# Mutating a nanobody against a HicB-like antitoxin

The starting design is a 126-residue nanobody that has no settled place on its target, a bacterial protein containing a HicB-like antitoxin domain. Every structure and binding effect described here is computed, and none has been measured.

The target, possibly one domain of the full protein: MKIRAIIHSAEEGGYWAEVPALPGCVTEGDSIDETIDNLKDAVEGWLEVANQSRQPDAESEVVEIAV

The starting nanobody: EVQLVESGGGVVQPGGSLRLSCAASGFTSRFNVMHWVRQAPGKGPEWVSSINSFGDYILYADSVKGRFTISRDNSKNTLYLQMNSLRPEDTALYYCARTKHLIGPELLLEGGFDYSSQGTLVTVSS

Modelled complex:
Amino acid sequence: MKIRAIIHSAEEGGYWAEVPALPGCVTEGDSIDETIDNLKDAVEGWLEVANQSRQPDAESEVVEIAV
Amino acid sequence: EVQLVESGGGVVQPGGSLRLSCAASGFTSRFNVMHWVRQAPGKGPEWVSSINSFGDYILYADSVKGRFTISRDNSKNTLYLQMNSLRPEDTALYYCARTKHLIGPELLLEGGFDYSSQGTLVTVSS
């Protein structure tokens, strides 16, 4: 599964990146490759916390799917 | 080891201004996303603002937009919060915190911080 990321050049050198599908998921790095690696870690953290954030109501069912 | 020490708290009248500082030491990475968090008496923590390591990605809570300004001086390893037009509801213990990434303001409090300061009290009252 692929996710779209936007990489920005920082004015002082280096890079920062965001994931439009995951609001507020942002990281940084010294090279594009490092920034992408850091972003993968940030995406995992974002999803882990988001999975804990909402409680289902009594009429819903919770299932886990592998993607 | 990593230490975050904040200062600049005090008592001010409504409409007043304060500038908080957070001095950082002991970081082993230059990538440190910094945050201000506050906790009013009898309430849970509330995220206030975040700034990335470069200073060019900044977020504010809606309750403070236009009144508070986050900044950092990386040559001094110091984070700042300029608080203007202070209101009684801004009364809280303010602390700074660090994460490696930003993961959204609503998620930061649940995900936790790698490091946090102990806090400085800001009281806005006449």
């Amino acid at each position: 599964m692929k996710i779209r990321a936007i990489i920005h050049s920082a004015e002082e050198g280096g890079y920062w990146a965001e994931v439009p599908a995951l609001p507020g998921c942002v990281t940084e790095g010294d090279s594009i490759d490092e920034t992408i690696d850091n972003l993968k870690d940030a995406v995992e953290g974002w999803l882990e916390v988001a999975n804990q954030s909402r409680q289902p109501d009594a009429e819903s069912e919770v299932v886990e799917i592998a993607v | 080891e990593v230490q975050l020490v904040e200062s600049g708290g005090g008592v001010v009248q409504p409409g007043g201004s304060l500038r908080l500082s957070c001095a950082a030491s002991g970081f082993t990475s230059r990538f440190n996303v910094m945050h201000w968090v506050r906790q009013a008496p009898g309430k849970g923590p509330e995220w206030v603002s975040s700034i990335n390591s470069f200073g060019d990605y900044i977020l504010y809570a809606d309750s403070v937009k236009g009144r508070f300004t986050i900044s950092r001086d990386n040559s001094k390893n110091t984070l700042y919060l300029q608080m203007n037009s202070l209101r009684p509801e801004d009364t809280a213990l303010y602390y700074c915190a660090r994460t490696k990434h930003l993961i959204g303001p609503e998620l930061l409090l649940e995900g936790g911080f790698d490091y946090s300061s102990q806090g400085t009290l800001v009281t806005v009252s006449s």

Numbering runs sequentially along each chain, without an antibody scheme. All mutations are in the nanobody, mostly in its binding loops, CDR1, CDR2 and CDR3. Each variant is built on and compared with the current lead, meaning the best design so far.

1. Q: What does N52Y do in CDR2? A: Predicted affinity falls. A small amide becomes a large aromatic ring, but neither design docks convincingly, so contacts cannot explain the drop. The starting design remains the current lead.

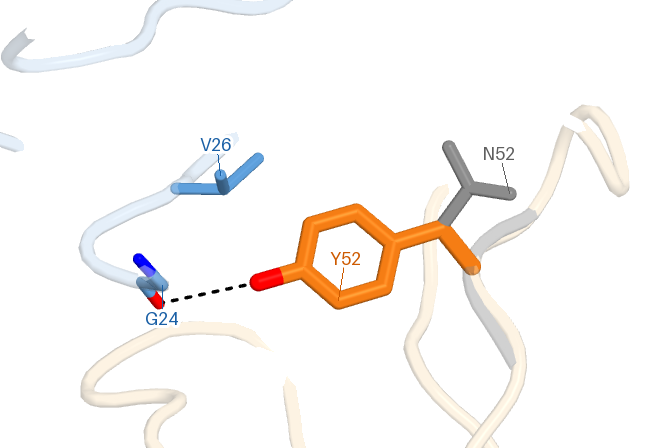
N52Y near target G24 and V26, with the old binder overlaid on the new pose, the old side chain gray, the new one orange and target residues blue. These views use one predicted model apiece and draw its polar contacts as dashes; the text goes by what most predictions agree on, which may be fewer bonds.

2. Q: What about V33F+D56N, in CDR1 and CDR2? A: Predicted binding is stronger, and this variant becomes the current lead. The nanobody now has a defined position, with F33 lying against the target strand at V26, T27 and E28, while N56 only grazes target W16. A broad ring plausibly covers that strand better than valine, and removing a negative charge may suit this acidic target. The two contributions cannot be separated.

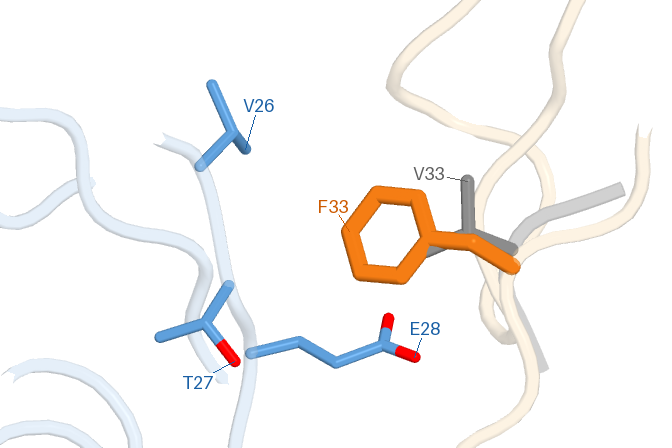
V33F with target V26, T27 and E28.

3. Q: How does L102I+L108D fare in CDR3? A: It underperforms in silico and is set aside. Position 102 keeps its backbone hydrogen bond to target V26, but its packing shifts from there to target G24. D108 brushes target V49, where L108 had no lasting contact. Elsewhere, binder H101 stops packing against target T27 and D41, which may outweigh new contacts from binder N56 to target W16 and binder Y57 to target G24.

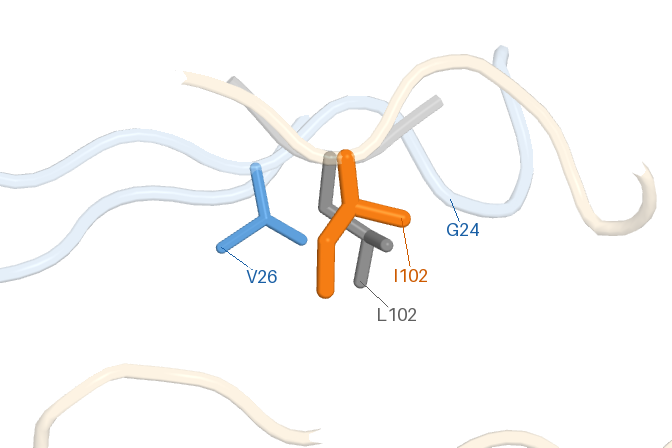
L102I with target G24 and V26.

4. Q: And L102I alone? A: Predicted affinity is about the same, so the current lead stands. The backbone hydrogen bond to target V26 survives, while packing against that residue disappears. Main-chain pairing, which either side chain allows, may matter more here than leucine's exact shape.

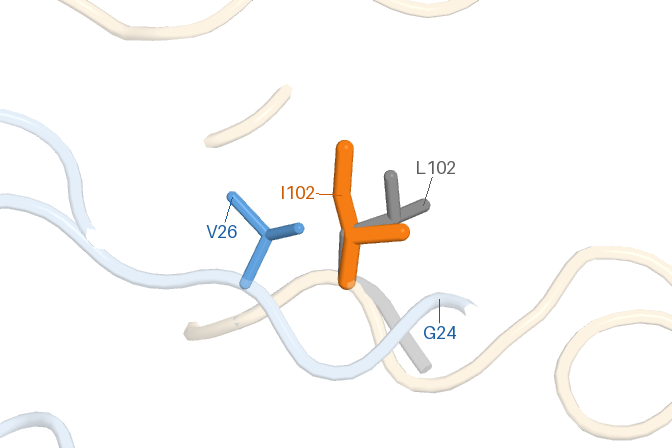
The single mutation L102I beside target G24 and V26.

5. Q: What does the other half, L108D, do alone? A: Predicted binding is essentially unchanged, and the mutation is not kept. Neither residue holds a target contact, though binder I103 gains one with target G45. Two individually neutral mutations can therefore be costly together, as in variant 3.

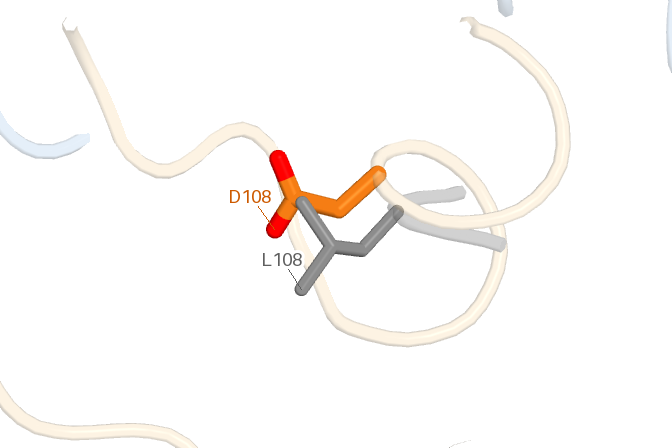
L108D, with no target residue close enough to draw.

6. Q: What happens with F54I+L107V? A: Predicted affinity falls steeply. In the current lead, F54 in CDR2 rests against target G14 and E28, and L107 in CDR3 covers W46, V49 and A50 on a target helix. With smaller, beta-branched replacements, the nanobody can no longer be placed reliably. Both remain hydrophobic, so lost reach or shape at either site is a likely cause.

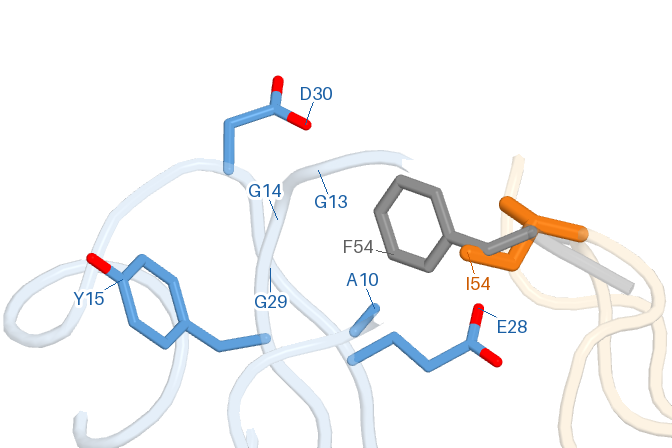
F54I among target residues including G14, Y15 and E28.

7. Q: How does G104K+E106L compare? A: It outperforms in silico and takes over as the current lead. K104 keeps the backbone hydrogen bond to target G24 and adds packing there. L106 reaches target V49, a nonpolar partner better suited to leucine than to glutamate, which had no stable contact. Binder I103 gains target A42 and G45 but loses its backbone bond to target G24; binder P105 gains target W46, while binder L107 leaves target W46 and V49. The benefit may come from this wider reseating of CDR3.

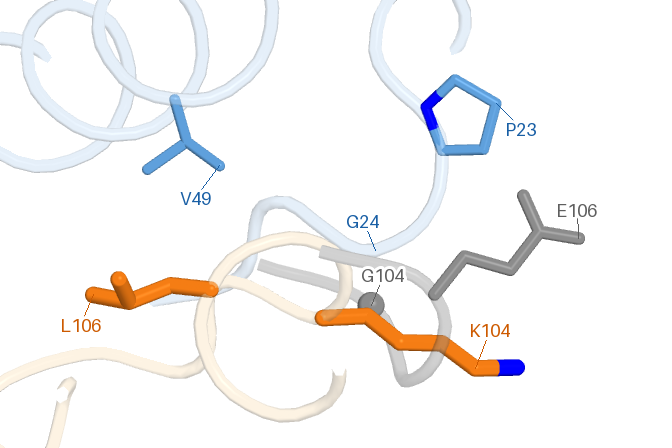
G104K+E106L with target P23, G24 and V49.

8. Q: What is the effect of R30Q+P105G? A: Predicted binding is much weaker. R30 in CDR1 forms salt bridges with target D30 and E34, whereas neutral glutamine finds no lasting partner. P105 sits against target W46 and V49, whereas glycine only skims V49 and probably loosens the loop. Either loss could contribute, and the current lead stays.

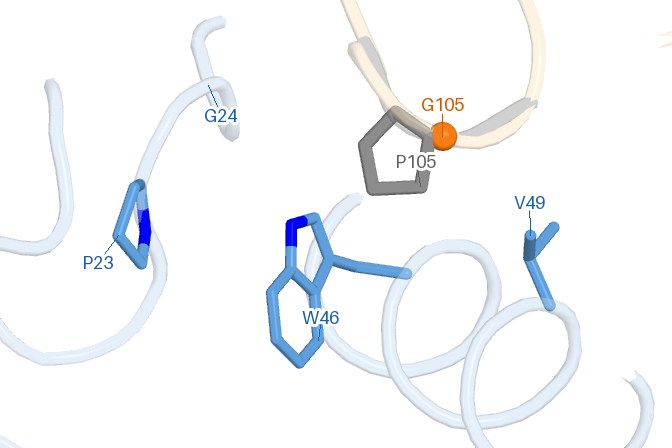
P105G with target P23, G24, W46 and V49.

9. Q: What does G111L do near the end of CDR3? A: The variant is far less likely to bind, by the model. G111 has no persistent target contact, yet with leucine the docking becomes uncertain. Contacts do not explain this. Glycine may permit a backbone bend or a tight fit that the loop needs.

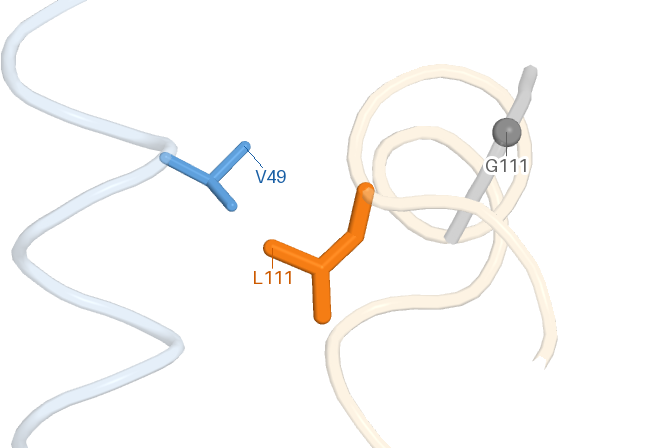
G111L near target V49, with the variant overlaid on the earlier design's pose.

10. Q: How about N32H+P105V? A: It underperforms badly in silico. Position 32 only grazes target E28 before and after, but valine loses proline's contacts with target W46 and V49. Binder F33 also leaves target T27 and E28, and binder H101 loses its hydrogen bond to target T27. New contacts, including salt bridges from binder K100 and K104 to target D41 and E48 respectively, apparently cannot make up for the disturbed fit.

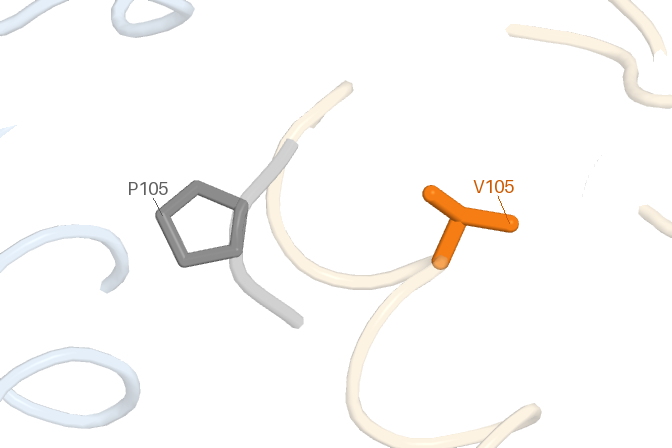
P105V, with the old binder overlaid on the new pose and no target residue close enough to draw.

11. Q: What does F54K change? A: Predicted affinity falls. Phenylalanine lies against target G14 and E28, while lysine makes only glancing contact with target E12 and G13. No salt bridge appears despite the nearby glutamates, suggesting that this patch favors a flat ring over a flexible positive charge.

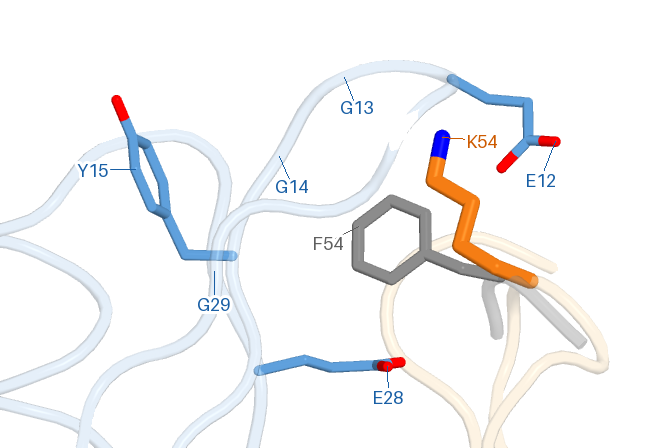
F54K with target residues including E12, G13, G14 and E28.

12. Q: Where does S53Y+I103V land? A: Predicted binding is far weaker, and the nanobody loses its defined position. S53 hydrogen-bonds to target E28 through both backbone and side chain, an arrangement that bulky tyrosine probably cannot reproduce. I103 fits against target A42, G45 and W46, where valine would fill less space. Either mutation, or both, could be responsible.

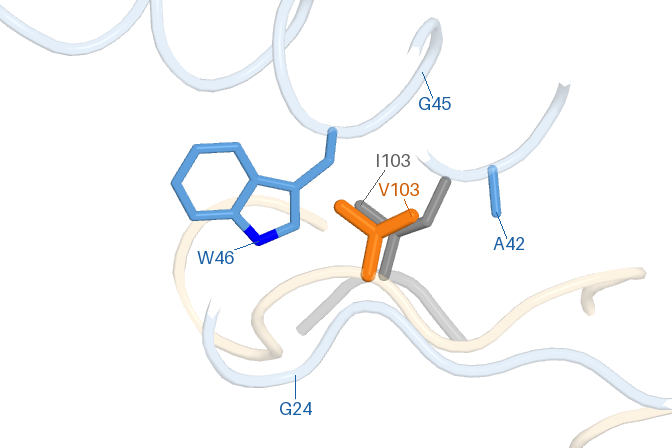
I103V with target G24, A42, G45 and W46.

13. Q: What does L108D do now that K104 and L106 are present? A: Predicted affinity rises, making this the current lead. Position 108 has no stable target contact before or after, so contacts offer no explanation. Aspartate may suit an exposed spot in the altered loop. Its neutral showing in variant 5 indicates that the effect depends on the surrounding sequence.

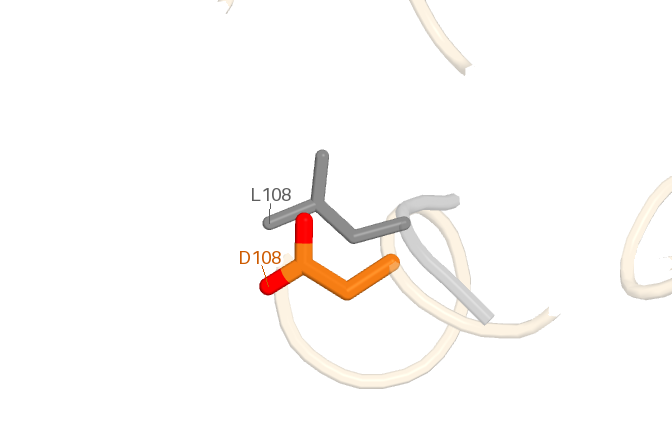
L108D, with no target residue near enough to show.

14. Q: How does L59H+L106V perform? A: By the model, it is much less likely to bind. Position 59, just after CDR2, makes no steady contact either way, and V106 still touches target V49. The contact changes lie elsewhere: binder F54 loses target E12 and W16, and binder R30 loses its hydrogen bond to target G13, while CDR1 gains contacts with target E34 and E28. A shifted seating may explain the drop, though its source is unclear.

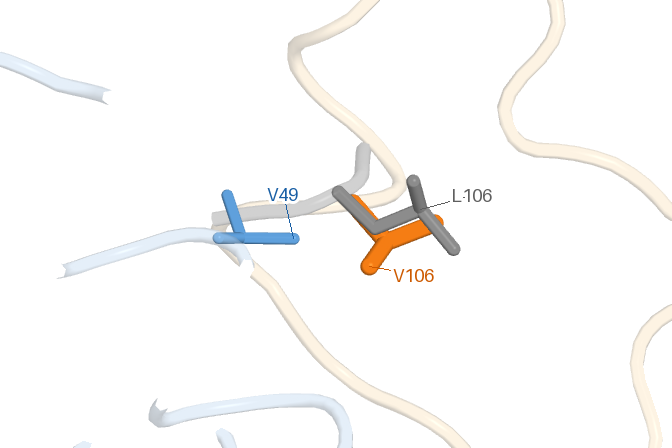
L106V beside target V49.

15. Q: What comes of F31R+F54Y? A: Predicted affinity holds roughly level, and the current lead is retained. R31 still packs against target E28 and trades packing on target G29 and D30 for a salt bridge to D30. Y54 keeps the ring's contacts, adds target G14 and hydrogen-bonds to the backbone of target Y15. Binder K100 gains a hydrogen bond to target N38, while binder R30 loses one to target G13. The new polar bonds may only repay the lost contacts and the cost of shedding water.

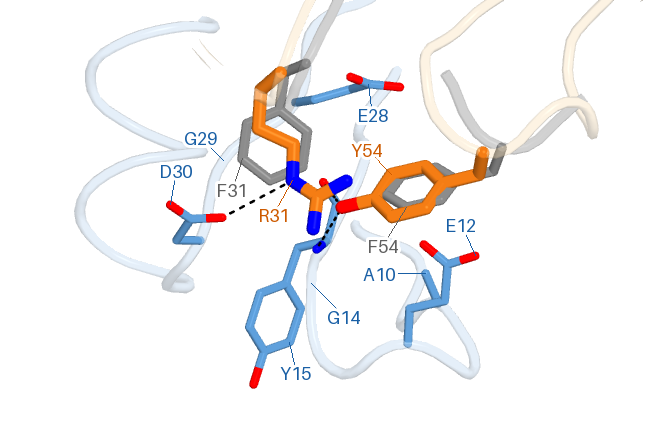
F31R+F54Y with target residues including Y15, E28 and D30.

16. Q: What follows from L102I+K104Y? A: Predicted affinity drops sharply, and no reliable docking remains. In the current lead, L102 and K104 pair backbone to backbone with target V26 and G24 respectively. Tyrosine's bulk may disturb that pairing. However, L102I was neutral only on its own in an earlier lead, so K104Y cannot take sole blame.

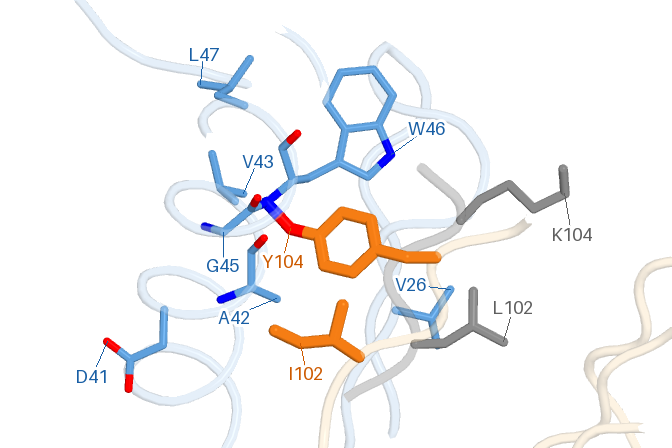
L102I+K104Y with target residues including V26, A42, G45 and W46.

17. Q: What about N52F+I103F? A: This variant underperforms by a wide margin in silico, with no dependable placement. Phenylalanine cannot supply the side-chain hydrogen bond that N52 makes to target E28. At 103, a ring may be too large for the spot isoleucine occupies against target G45 and W46. Neither effect is isolated.

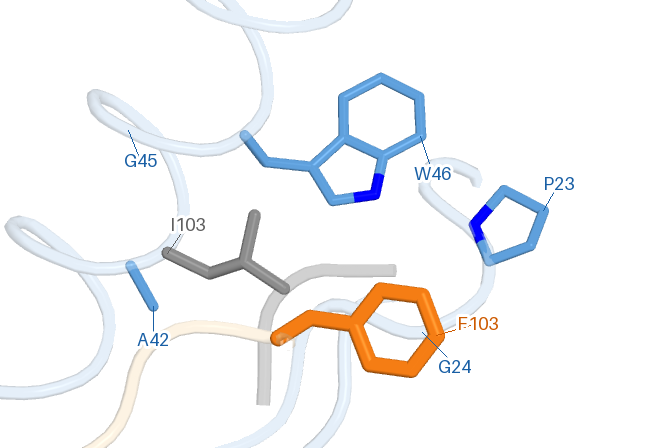
I103F with target residues including A42, G45 and W46.

18. Q: What does R30Y do? A: Predicted binding is weaker, so arginine stays. R30 forms a salt bridge with target D30 and a hydrogen bond to the backbone of target G13, while tyrosine holds no contact. Glutamine also disengaged here, which suggests that this acidic patch favors arginine's charge and reach.

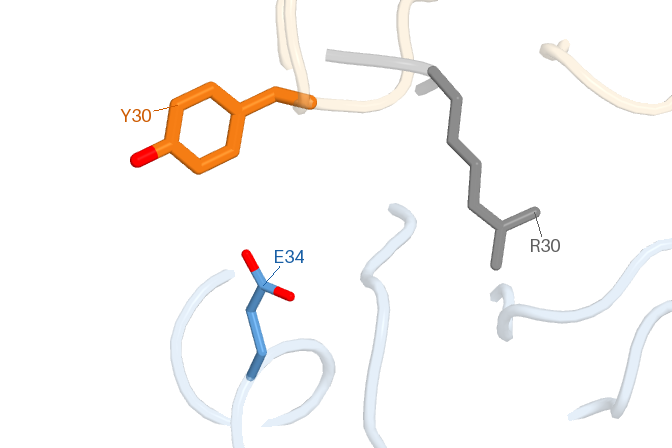
R30Y near target E34, with the old binder overlaid on the new pose.

The best design overall is variant 13, carrying V33F+D56N+G104K+E106L+L108D. Its predicted binding is far stronger than that of the starting design, although confidence in its modelled interface is only moderate.

Its sequence: EVQLVESGGGVVQPGGSLRLSCAASGFTSRFNFMHWVRQAPGKGPEWVSSINSFGNYILYADSVKGRFTISRDNSKNTLYLQMNSLRPEDTALYYCARTKHLIKPLLDLEGGFDYSSQGTLVTVSS

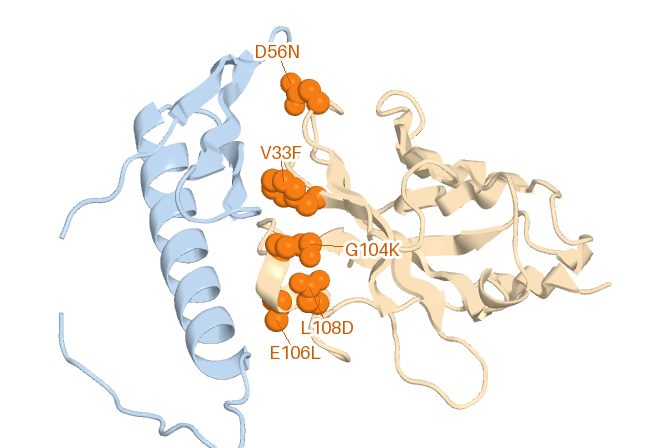
The whole final complex, with the target pale blue, the binder pale orange and side chains that differ from the start as orange spheres.

So what does this target want from a binder? The predictions favor close cover of the target stretch from G24 to E28. Binder F33 lays a ring on it, L102 and K104 pair with its backbone, H101 hydrogen-bonds to target T27, and the small polar binder residues N52 and S53 engage target E28.

Beside that strand, single mutations support an aromatic ring at binder position 54 and a long, positive side chain at binder position 30. Against the target helix bearing G45, W46 and V49, the favored designs place the closely fitting nonpolar side chains of I103, P105 and L106, though that evidence comes from paired mutations. Away from direct contact, the predictions favor binder G111 and, alongside K104 and L106, D108.

They disfavor lysine at binder position 54, tyrosine at 30 and leucine at 111, along with variants that put bulky rings at 52 or 53 or resize the helix-facing residues. Extra salt bridges and hydrogen bonds bring no predicted gain in the variants that give up existing contacts to make them.